# Fitting a minibinder to a Streptomyces sensor domain-containing protein

A leucine on a loop of the target, a sensor domain-containing protein from Streptomyces, lies against the first two helices of a 70-residue minibinder. All structures and binding outcomes here are computed predictions, not measurements.

Target: MRLRRTAAVAALSVALPLTACGSSEHSGPADGPAAGPSLSDATLEKLTVVGTVADLQVTEPAEDSLPEGAYRADKDECLPIVQLAFTDTPRPATARAVREFTGPGELNSTVGGMWVTAHQGDDARLALDDVRRALTECSGSFKVPGAPMTYRDLEPAQAPDLGDESVGFRFTTSLSSVSSPATYAVVRTGRILTTMAVITDTLPQPLLEAQLARLPG

Starting binder: DFEKEIKKVYKKASPQIAIQIKLLIKFLESGEFNEDTESLFDFLSKIIKPGSPYSKVFKPIKKIVKELAK

Folding the sequences together gives this model.
Amino acid sequence: MRLRRTAAVAALSVALPLTACGSSEHSGPADGPAAGPSLSDATLEKLTVVGTVADLQVTEPAEDSLPEGAYRADKDECLPIVQLAFTDTPRPATARAVREFTGPGELNSTVGGMWVTAHQGDDARLALDDVRRALTECSGSFKVPGAPMTYRDLEPAQAPDLGDESVGFRFTTSLSSVSSPATYAVVRTGRILTTMAVITDTLPQPLLEAQLARLPG
Amino acid sequence: DFEKEIKKVYKKASPQIAIQIKLLIKFLESGEFNEDTESLFDFLSKIIKPGSPYSKVFKPIKKIVKELAK
Repeated sequence: MRLRRTAAVAALSVALPLTACGSSEHSGPADGPAAGPSLSDATLEKLTVVGTVADLQVTEPAEDSLPEGAYRADKDECLPIVQLAFTDTPRPATARAVREFTGPGELNSTVGGMWVTAHQGDDARLALDDVRRALTECSGSFKVPGAPMTYRDLEPAQAPDLGDESVGFRFTTSLSSVSSPATYAVVRTGRILTTMAVITDTLPQPLLEAQLARLPG
Repeated sequence: DFEKEIKKVYKKASPQIAIQIKLLIKFLESGEFNEDTESLFDFLSKIIKPGSPYSKVFKPIKKIVKELAK
């Protein structure tokens, strides 16, 4: 507990007039050129696939079905994986569009999600670097505080050769005697990340290709 | 019935929630009802926004799972 209190007290108790700029961490206009125009949520929604693609039904998520809150990892080196597991990204996004998709059939059919995020500066590139570092450094098992499951067997997976760069990975979520795999790909196109996740071994590459074809650049 | 409703939620859930529902379905199929099953329901109830349609489905199921875990 000393770490959180020490950081908070030290930062705030001295800076009475300095706290007037609460959003100035890296948004100081005097420090560098403004980033290009940010994409809005509405713009990303228009760029993000909806409907049938390769036998997958791609839909907008139910209004109240998305997870709330920022999740942490019990190992700092695993945090980027946890952020992606909870429909987030390792670096801040300025806009996000989320989709869910299902294939035909029963419970063993394709079930997954896809989210497209816009970023400023180098954050999209740095987010992929964070994932690559996690794939090297996040070993053994890890947990999200407050969640009963354990995440394990994080390993690289074949990334699609798409976009400017991409990273693929998989892990297993387990609880007691049961487990379920998850497979992810994160693709960067300029300042946009496209993240796709499935609860099986195989990502539906035709959907990912269809999504990337809609992005600028 | 109960299993049918869970499968509907699974097909409409985000990947993070769908994984946890898939774990729950595996517990139901194995017949293993214990503190881990109850903890999974507790976690799902916290991450699904209160008042959502999903919370109405999961609350009665949690009571049943809790009784079976005894």

Each step mutates the incumbent, the best binder so far. Mutations carry forward only when their variant becomes the incumbent.

## Step 1

Binder loop residue Ser52 grazes target Asp64. Should Ser52His be avoided?

Not necessarily; it is predicted to be neutral. Histidine only brushes target Ala62, Glu63 and Ser65, probably too lightly to matter.

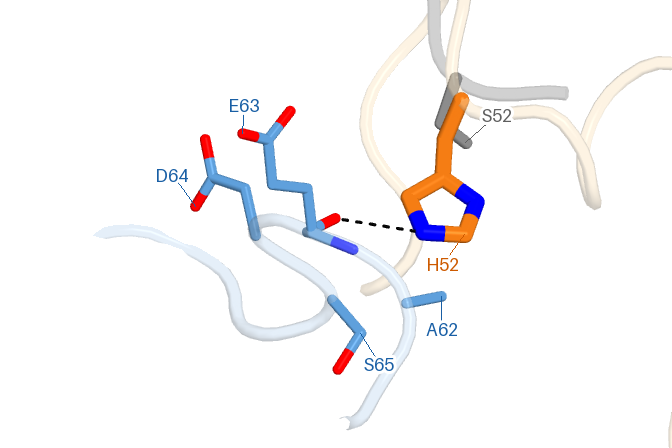
Ser52His near target Ala62 to Ser65, with the old side chain gray, the new one orange and target residues blue. Each close-up shows one of several predicted models, with close polar atoms joined by dashes; the text counts only contacts that most of the models share.

## Step 2

Binder Tyr10 rests on target Leu107 and Val111, while Ser52 remains peripheral. Is Tyr10Val+Ser52Asn worth pursuing?

No, predicted binding is worse. No reliable pose emerges, so the reason is a guess: valine may be too short to reach target Leu107.

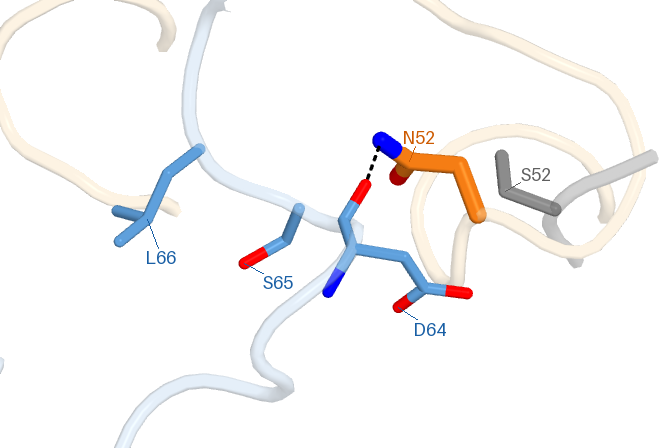
Ser52Asn near target Asp64, Ser65 and Leu66.

## Step 3

Ser30, in binder helix 2, has no stable target contact. Does Ser30Lys weaken or strengthen binding?

It strengthens predicted binding and is kept. Lysine lies against target Val178 and hydrogen-bonds to the Ser177 backbone, apparently spanning a gap that serine cannot.

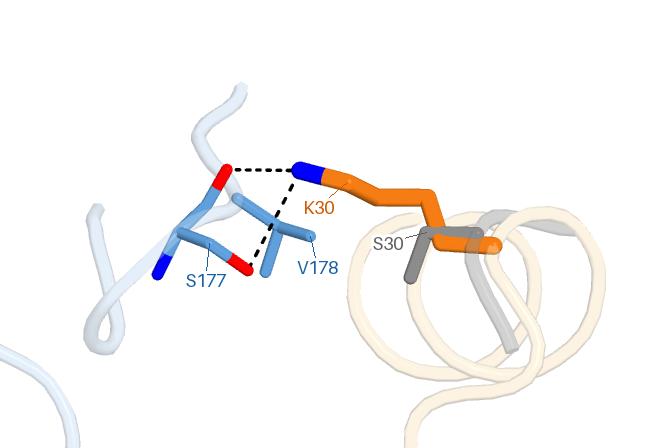
Ser30Lys with target Ser177 and Val178.

## Step 4

Phe43, in binder helix 3, covers target Phe86 and the Gly146 to Met149 loop. Should Phe43Trp be avoided?

Not necessarily; modelled binding holds steady. Tryptophan keeps those contacts and adds target Tyr71, suggesting that the smaller ring already covers the useful surface.

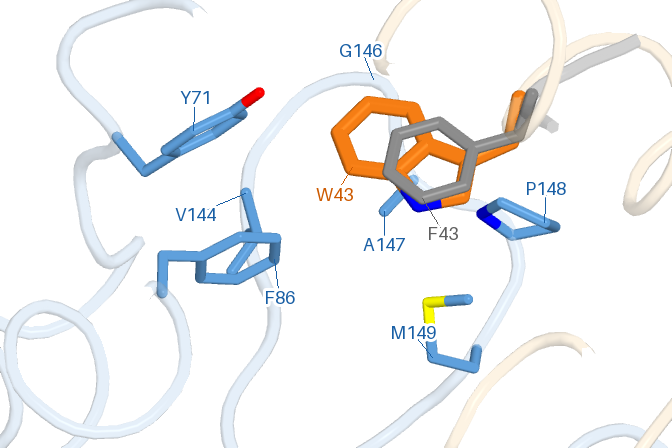
Phe43Trp with target Tyr71, Phe86 and Gly146 to Met149.

## Step 5

Binder Pro15 sits on target Gly112, Gly113 and Ala197, and binder Phe27 on target Leu175 and Val178. Is Pro15Leu+Phe27Trp worth pursuing?

Not for binding, which is predicted to stay level. Leucine reaches target Trp115 and Tyr184, and tryptophan hydrogen-bonds to target Ser177. However, the pose shifts and hydrogen bonds to target Gly105 and Glu100 disappear, perhaps cancelling the gains.

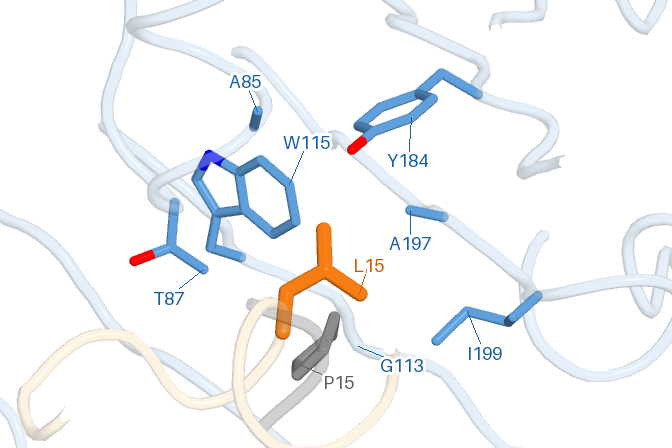
Pro15Leu with target Ala85, Trp115, Tyr184 and Ala197.

## Step 6

Lys7, in binder helix 1, leans on target Leu107. Does Lys7Leu weaken or strengthen binding?

Neither, in the prediction. Leucine touches target Glu106 and Leu107, probably doing much the same job as lysine's hydrocarbon stem.

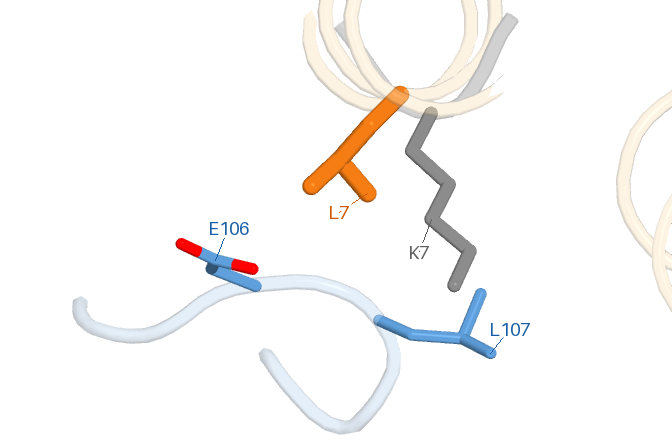
Lys7Leu with target Glu106 and Leu107.

## Step 7

Binder Lys11 hydrogen-bonds to target Ser109 and the Gly103 and Gly105 backbones. Binder Phe27, Asp36 and Leu40 touch target Leu175, with the aspartate also bonding to target Ser176. Should Lys11Asn+Phe27Met+Asp36Leu+Leu40Asn be avoided?

Yes, predicted binding drops. Binder Met27 and Asn40 stay in contact, but Asn11 offers only a backbone hydrogen bond to target Thr102, and Leu36 scarcely reaches the target. Lost side-chain hydrogen bonds are a plausible cause, though no mutation is isolated.

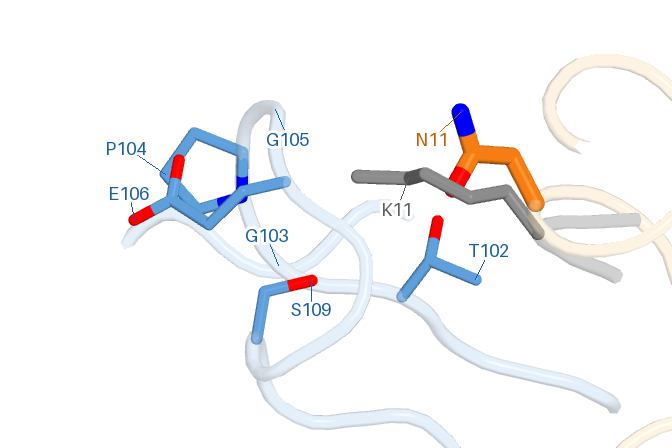
Lys11Asn with target Thr102, Gly103, Gly105 and Ser109.

## Step 8

Binder Ser14 bonds through its backbone to target Glu100. Binder Lys26 touches target Val178 and bonds to the Ser179 backbone. Is Ser14Leu+Lys26Met worth pursuing?

Yes, it is predicted to bind better and becomes the incumbent. Leucine nestles among target Pro61, Leu66, Val98 and Glu100, while methionine stays on target Val178. Added nonpolar burial seems to outweigh the loss of both hydrogen bonds, though either mutation may contribute.

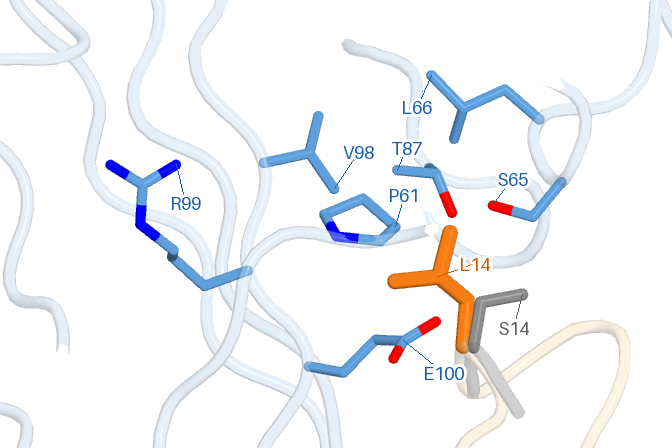
Ser14Leu with target Pro61, Leu66, Val98 and Glu100.

## Step 9

Binder Lys7 now skims target Glu106, and binder Gln16 meets target Phe86 and Thr87. Binder Phe43 covers the target's Pro148 loop, while Ile61 makes no stable contact. Does Lys7Leu+Gln16Glu+Phe43Tyr+Ile61Tyr weaken or strengthen binding?

It strengthens computed binding, and all four carry forward. Leucine meets target Glu106 and Leu107, and glutamate adds target Pro67. Binder Tyr43 keeps the loop but leaves target Phe86, and Tyr61 stays off the interface. These small shifts do not explain the gain.

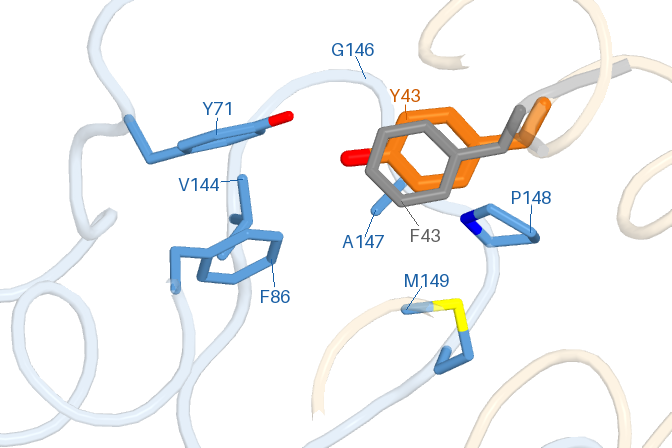
Phe43Tyr with target Phe86 and Gly146 to Met149.

## Step 10

Tyr54, in binder helix 4, rests against target Ser65. Should Tyr54Phe be avoided?

Not necessarily; the prediction is neutral. Phenylalanine keeps that contact, so the hydroxyl appears dispensable.

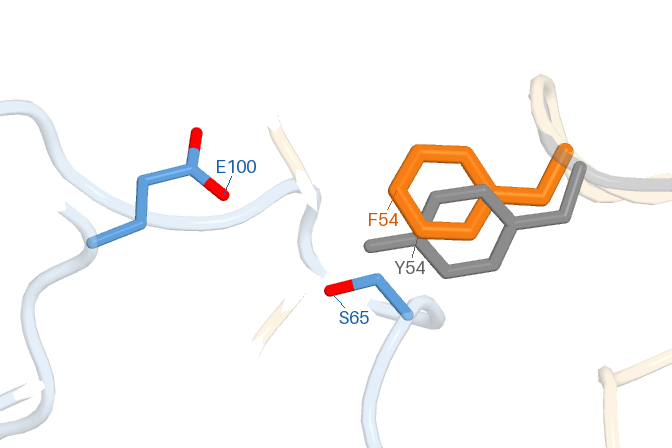
Tyr54Phe with target Ser65 and Glu100.

## Step 11

Ser39, in binder helix 3, touches target Pro148. Is Ser39Ala worth pursuing?

Not for binding; expected affinity is about the same. Alanine meets the same proline, which apparently accepts either small side chain.

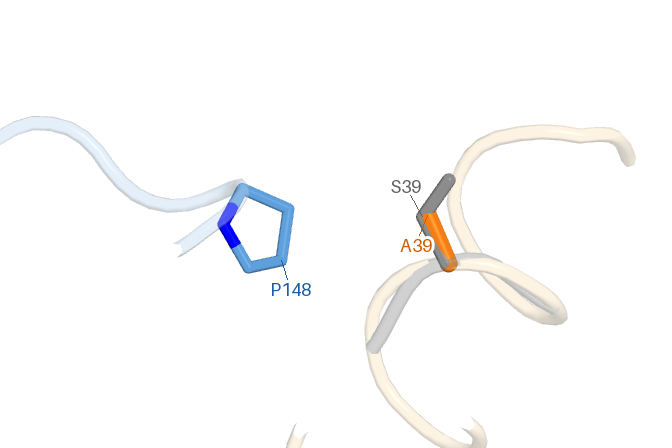
Ser39Ala with target Pro148.

## Step 12

Binder Tyr10, Leu14 and Leu40 occupy nonpolar patches around target Leu107, Val98 and Leu175 respectively, and binder Glu32 hydrogen-bonds to target Ser177. Does Tyr10Phe+Leu14Gly+Glu32Lys+Leu40Ile weaken or strengthen binding?

It greatly weakens predicted binding, leaving no trustworthy pose. Glycine removes a packing side chain and may loosen the binder's loop, but the charge reversal or the other mutations could also be responsible.

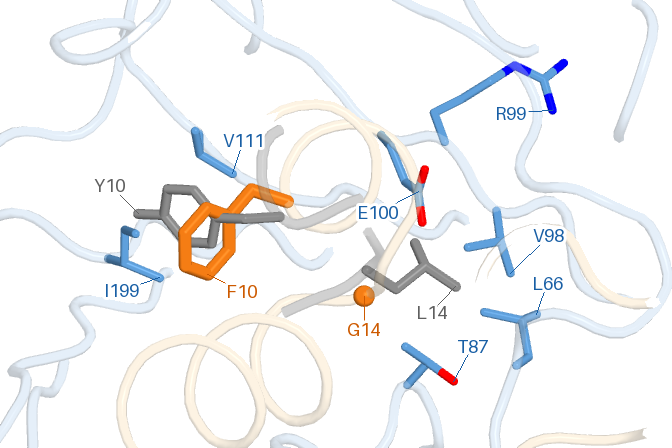
Leu14Gly and Tyr10Phe with target Leu66, Val98, Val111 and Ile199.

## Step 13

Binder Ile25, Tyr43 and Tyr54 contact target Leu107, the Pro148 loop and Ser65 respectively, while binder Ile47 grazes target Glu68 and Tyr71. Should Ile25Leu+Tyr43Arg+Ile47Lys+Tyr54Trp be avoided?

Yes, modelled binding falls. Arginine hydrogen-bonds to the target's Gly146 backbone and lysine to its Tyr71, but binder positions 25 and 54 disengage and position 43 leaves target Met149. The new bonds probably fail to repay the lost packing.

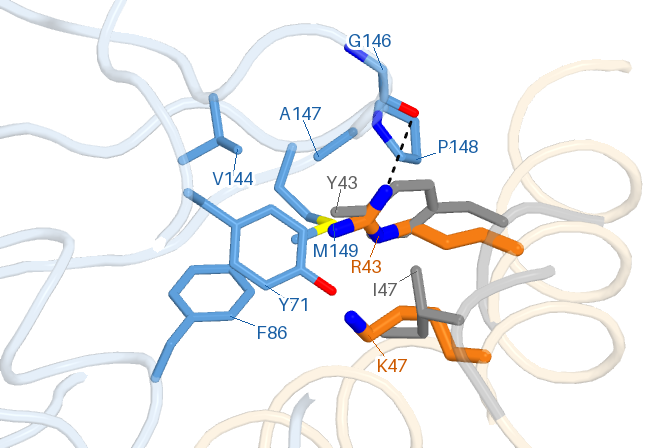
Tyr43Arg and Ile47Lys with target Tyr71 and Gly146 to Met149.

## Step 14

In binder helix 1, Glu5 has no lasting contact, while Tyr10 meets target Leu107 and Val111. Is Glu5Asp+Tyr10Met worth pursuing?

Yes, predicted binding improves, making this the incumbent. Aspartate stays off the interface, while methionine bridges target Leu107 and Ile199. Binder Lys11 gains hydrogen bonds to target Thr102 and Ser109. A long, flexible side chain may seat the helix better, although neither mutation is tested alone.

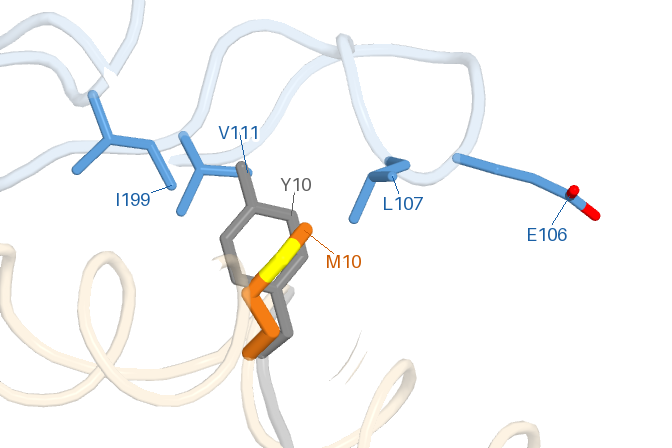
Tyr10Met with target Leu107, Val111 and Ile199.

## Step 15

Binder Ile19 lies against target Thr173, Ser180 and Ile199. Binder Ser39 brushes target Pro148, binder Tyr54 meets target Ser65 and Glu100, and Lys59 has no stable partner. Does Ile19Gln+Ser39Ala+Tyr54Phe+Lys59Gln weaken or strengthen binding?

It strengthens predicted binding, and the set is kept. Binder Gln19 hydrogen-bonds to target Thr173, Ser180 and the Ser180 and Pro181 backbones while still touching Ile199. Alanine rests on target Pro148, phenylalanine moves to target Asp64, and binder Gln59 stays clear. Since Ser39Ala and Tyr54Phe are each neutral in earlier steps, satisfying the polar groups around position 19 is the likeliest explanation, though unproven.

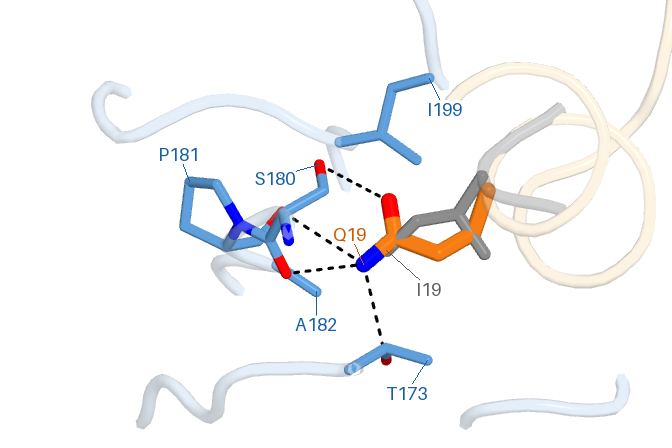
Ile19Gln with target Thr173, Ser180, Pro181 and Ile199.

## Step 16

Binder Lys11 bonds to target Gly103, Gly105 and Ser109, while binder Ala13 skims target Ser65, Glu100, Val111 and Gly112. Should Lys11Gln+Ala13Tyr be avoided?

Yes, predicted binding drops sharply. Glutamine touches target Thr102 but loses those hydrogen bonds, and tyrosine lies on target Glu63. Neighboring binder Met10 and Leu14 lose contacts too, suggesting that a missing anchor and added bulk unsettle this region.

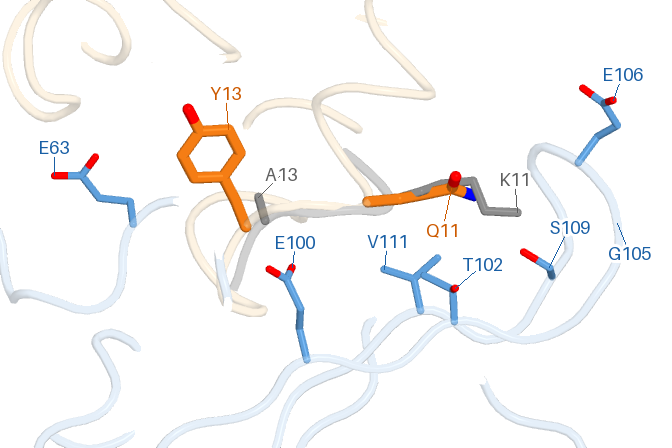
Lys11Gln and Ala13Tyr with target Glu63, Thr102, Gly105 and Ser109.

## Step 17

Binder Lys22 lies along target Leu107, Ser180 and Ile199, hydrogen-bonding to Ser180 and the Ile199 backbone. Is Lys22Gln worth pursuing?

No, it is predicted to bind worse. Glutamine bonds to target Ser180 and Thr200 but loses the packing, and binder Met10 leaves target Leu107 and Ile199. Lysine's slender stem and charged tip probably hold this cluster together.

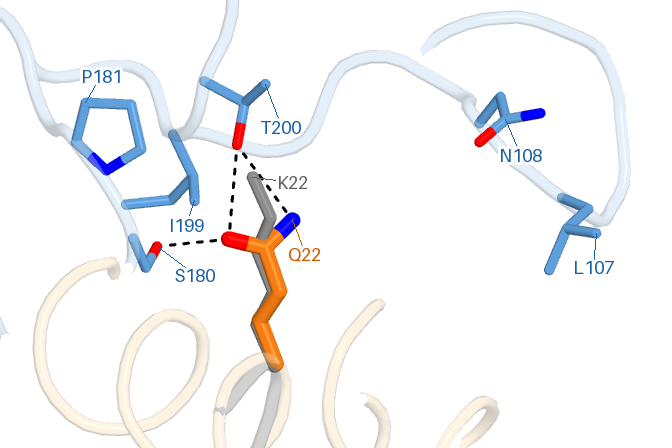
Lys22Gln with target Leu107, Ser180, Ile199 and Thr200.

## Step 18

Binder Ala13 and Glu29 touch the target only lightly, Leu14 fills the patch at target Val98, and binder Lys22 spans target Leu107 and Ile199. Does Ala13Met+Leu14Phe+Lys22Arg+Glu29Asn weaken or strengthen binding?

It weakens computed binding. Methionine meets target Ser65, and asparagine has no stable contact. Phenylalanine leaves target Pro61 and Val98 for Pro67, Phe86 and Thr87, while arginine retains only target Ile199. These two larger side chains may fit less well, but their effects are not separated.

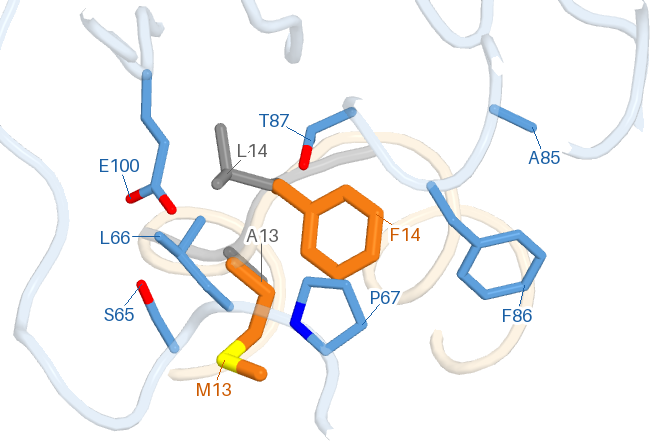
Leu14Phe and Ala13Met with target Ser65, Leu66, Phe86 and Glu100.

## What the target wants

The best design comes from step 15 and is predicted to bind far better than the start, with a confidently modelled interface.

Final binder: DFEKDILKVMKKALPEIAQQIKLLIMFLEKGEFNEDTEALFDYLSKIIKPGSPFSKVFQPYKKIVKELAK

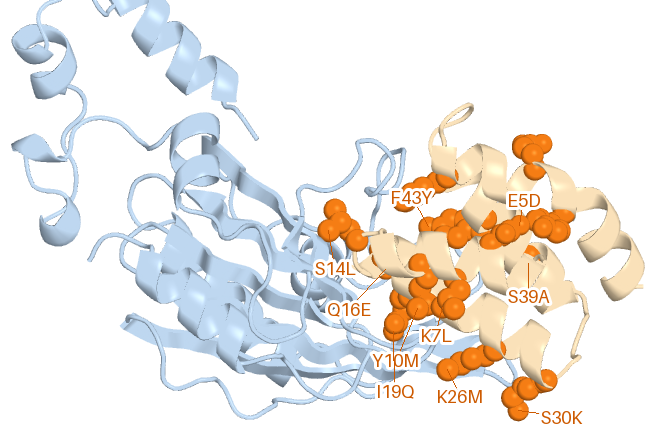
The final complex, with the target pale blue, the binder pale orange and side chains that differ from the start as orange spheres.

The predictions favor nonpolar side chains that fit their patches: leucine at binder position 14 against target Leu66 and Val98, methionine at 10 between target Leu107 and Ile199, and an aromatic ring at 43 over the target's Pro148 loop. They also favor long hydrogen-bond donors that reach the target's backbone, namely lysine at binder positions 11, 22 and 30 and glutamine at 19. Of these preferences, only Lys22 and Lys30 show an advantage in single mutations; the rest are inferred from combinations.

Binder positions 7, 39 and 52 appear tolerant, and larger rings at 27 or 43 bring no evident predicted gain. The predictions disfavor glutamine at 22, along with combinations that shorten Lys11, enlarge Ala13, put valine at 10 or arginine at 43, or replace Leu14 with glycine or phenylalanine.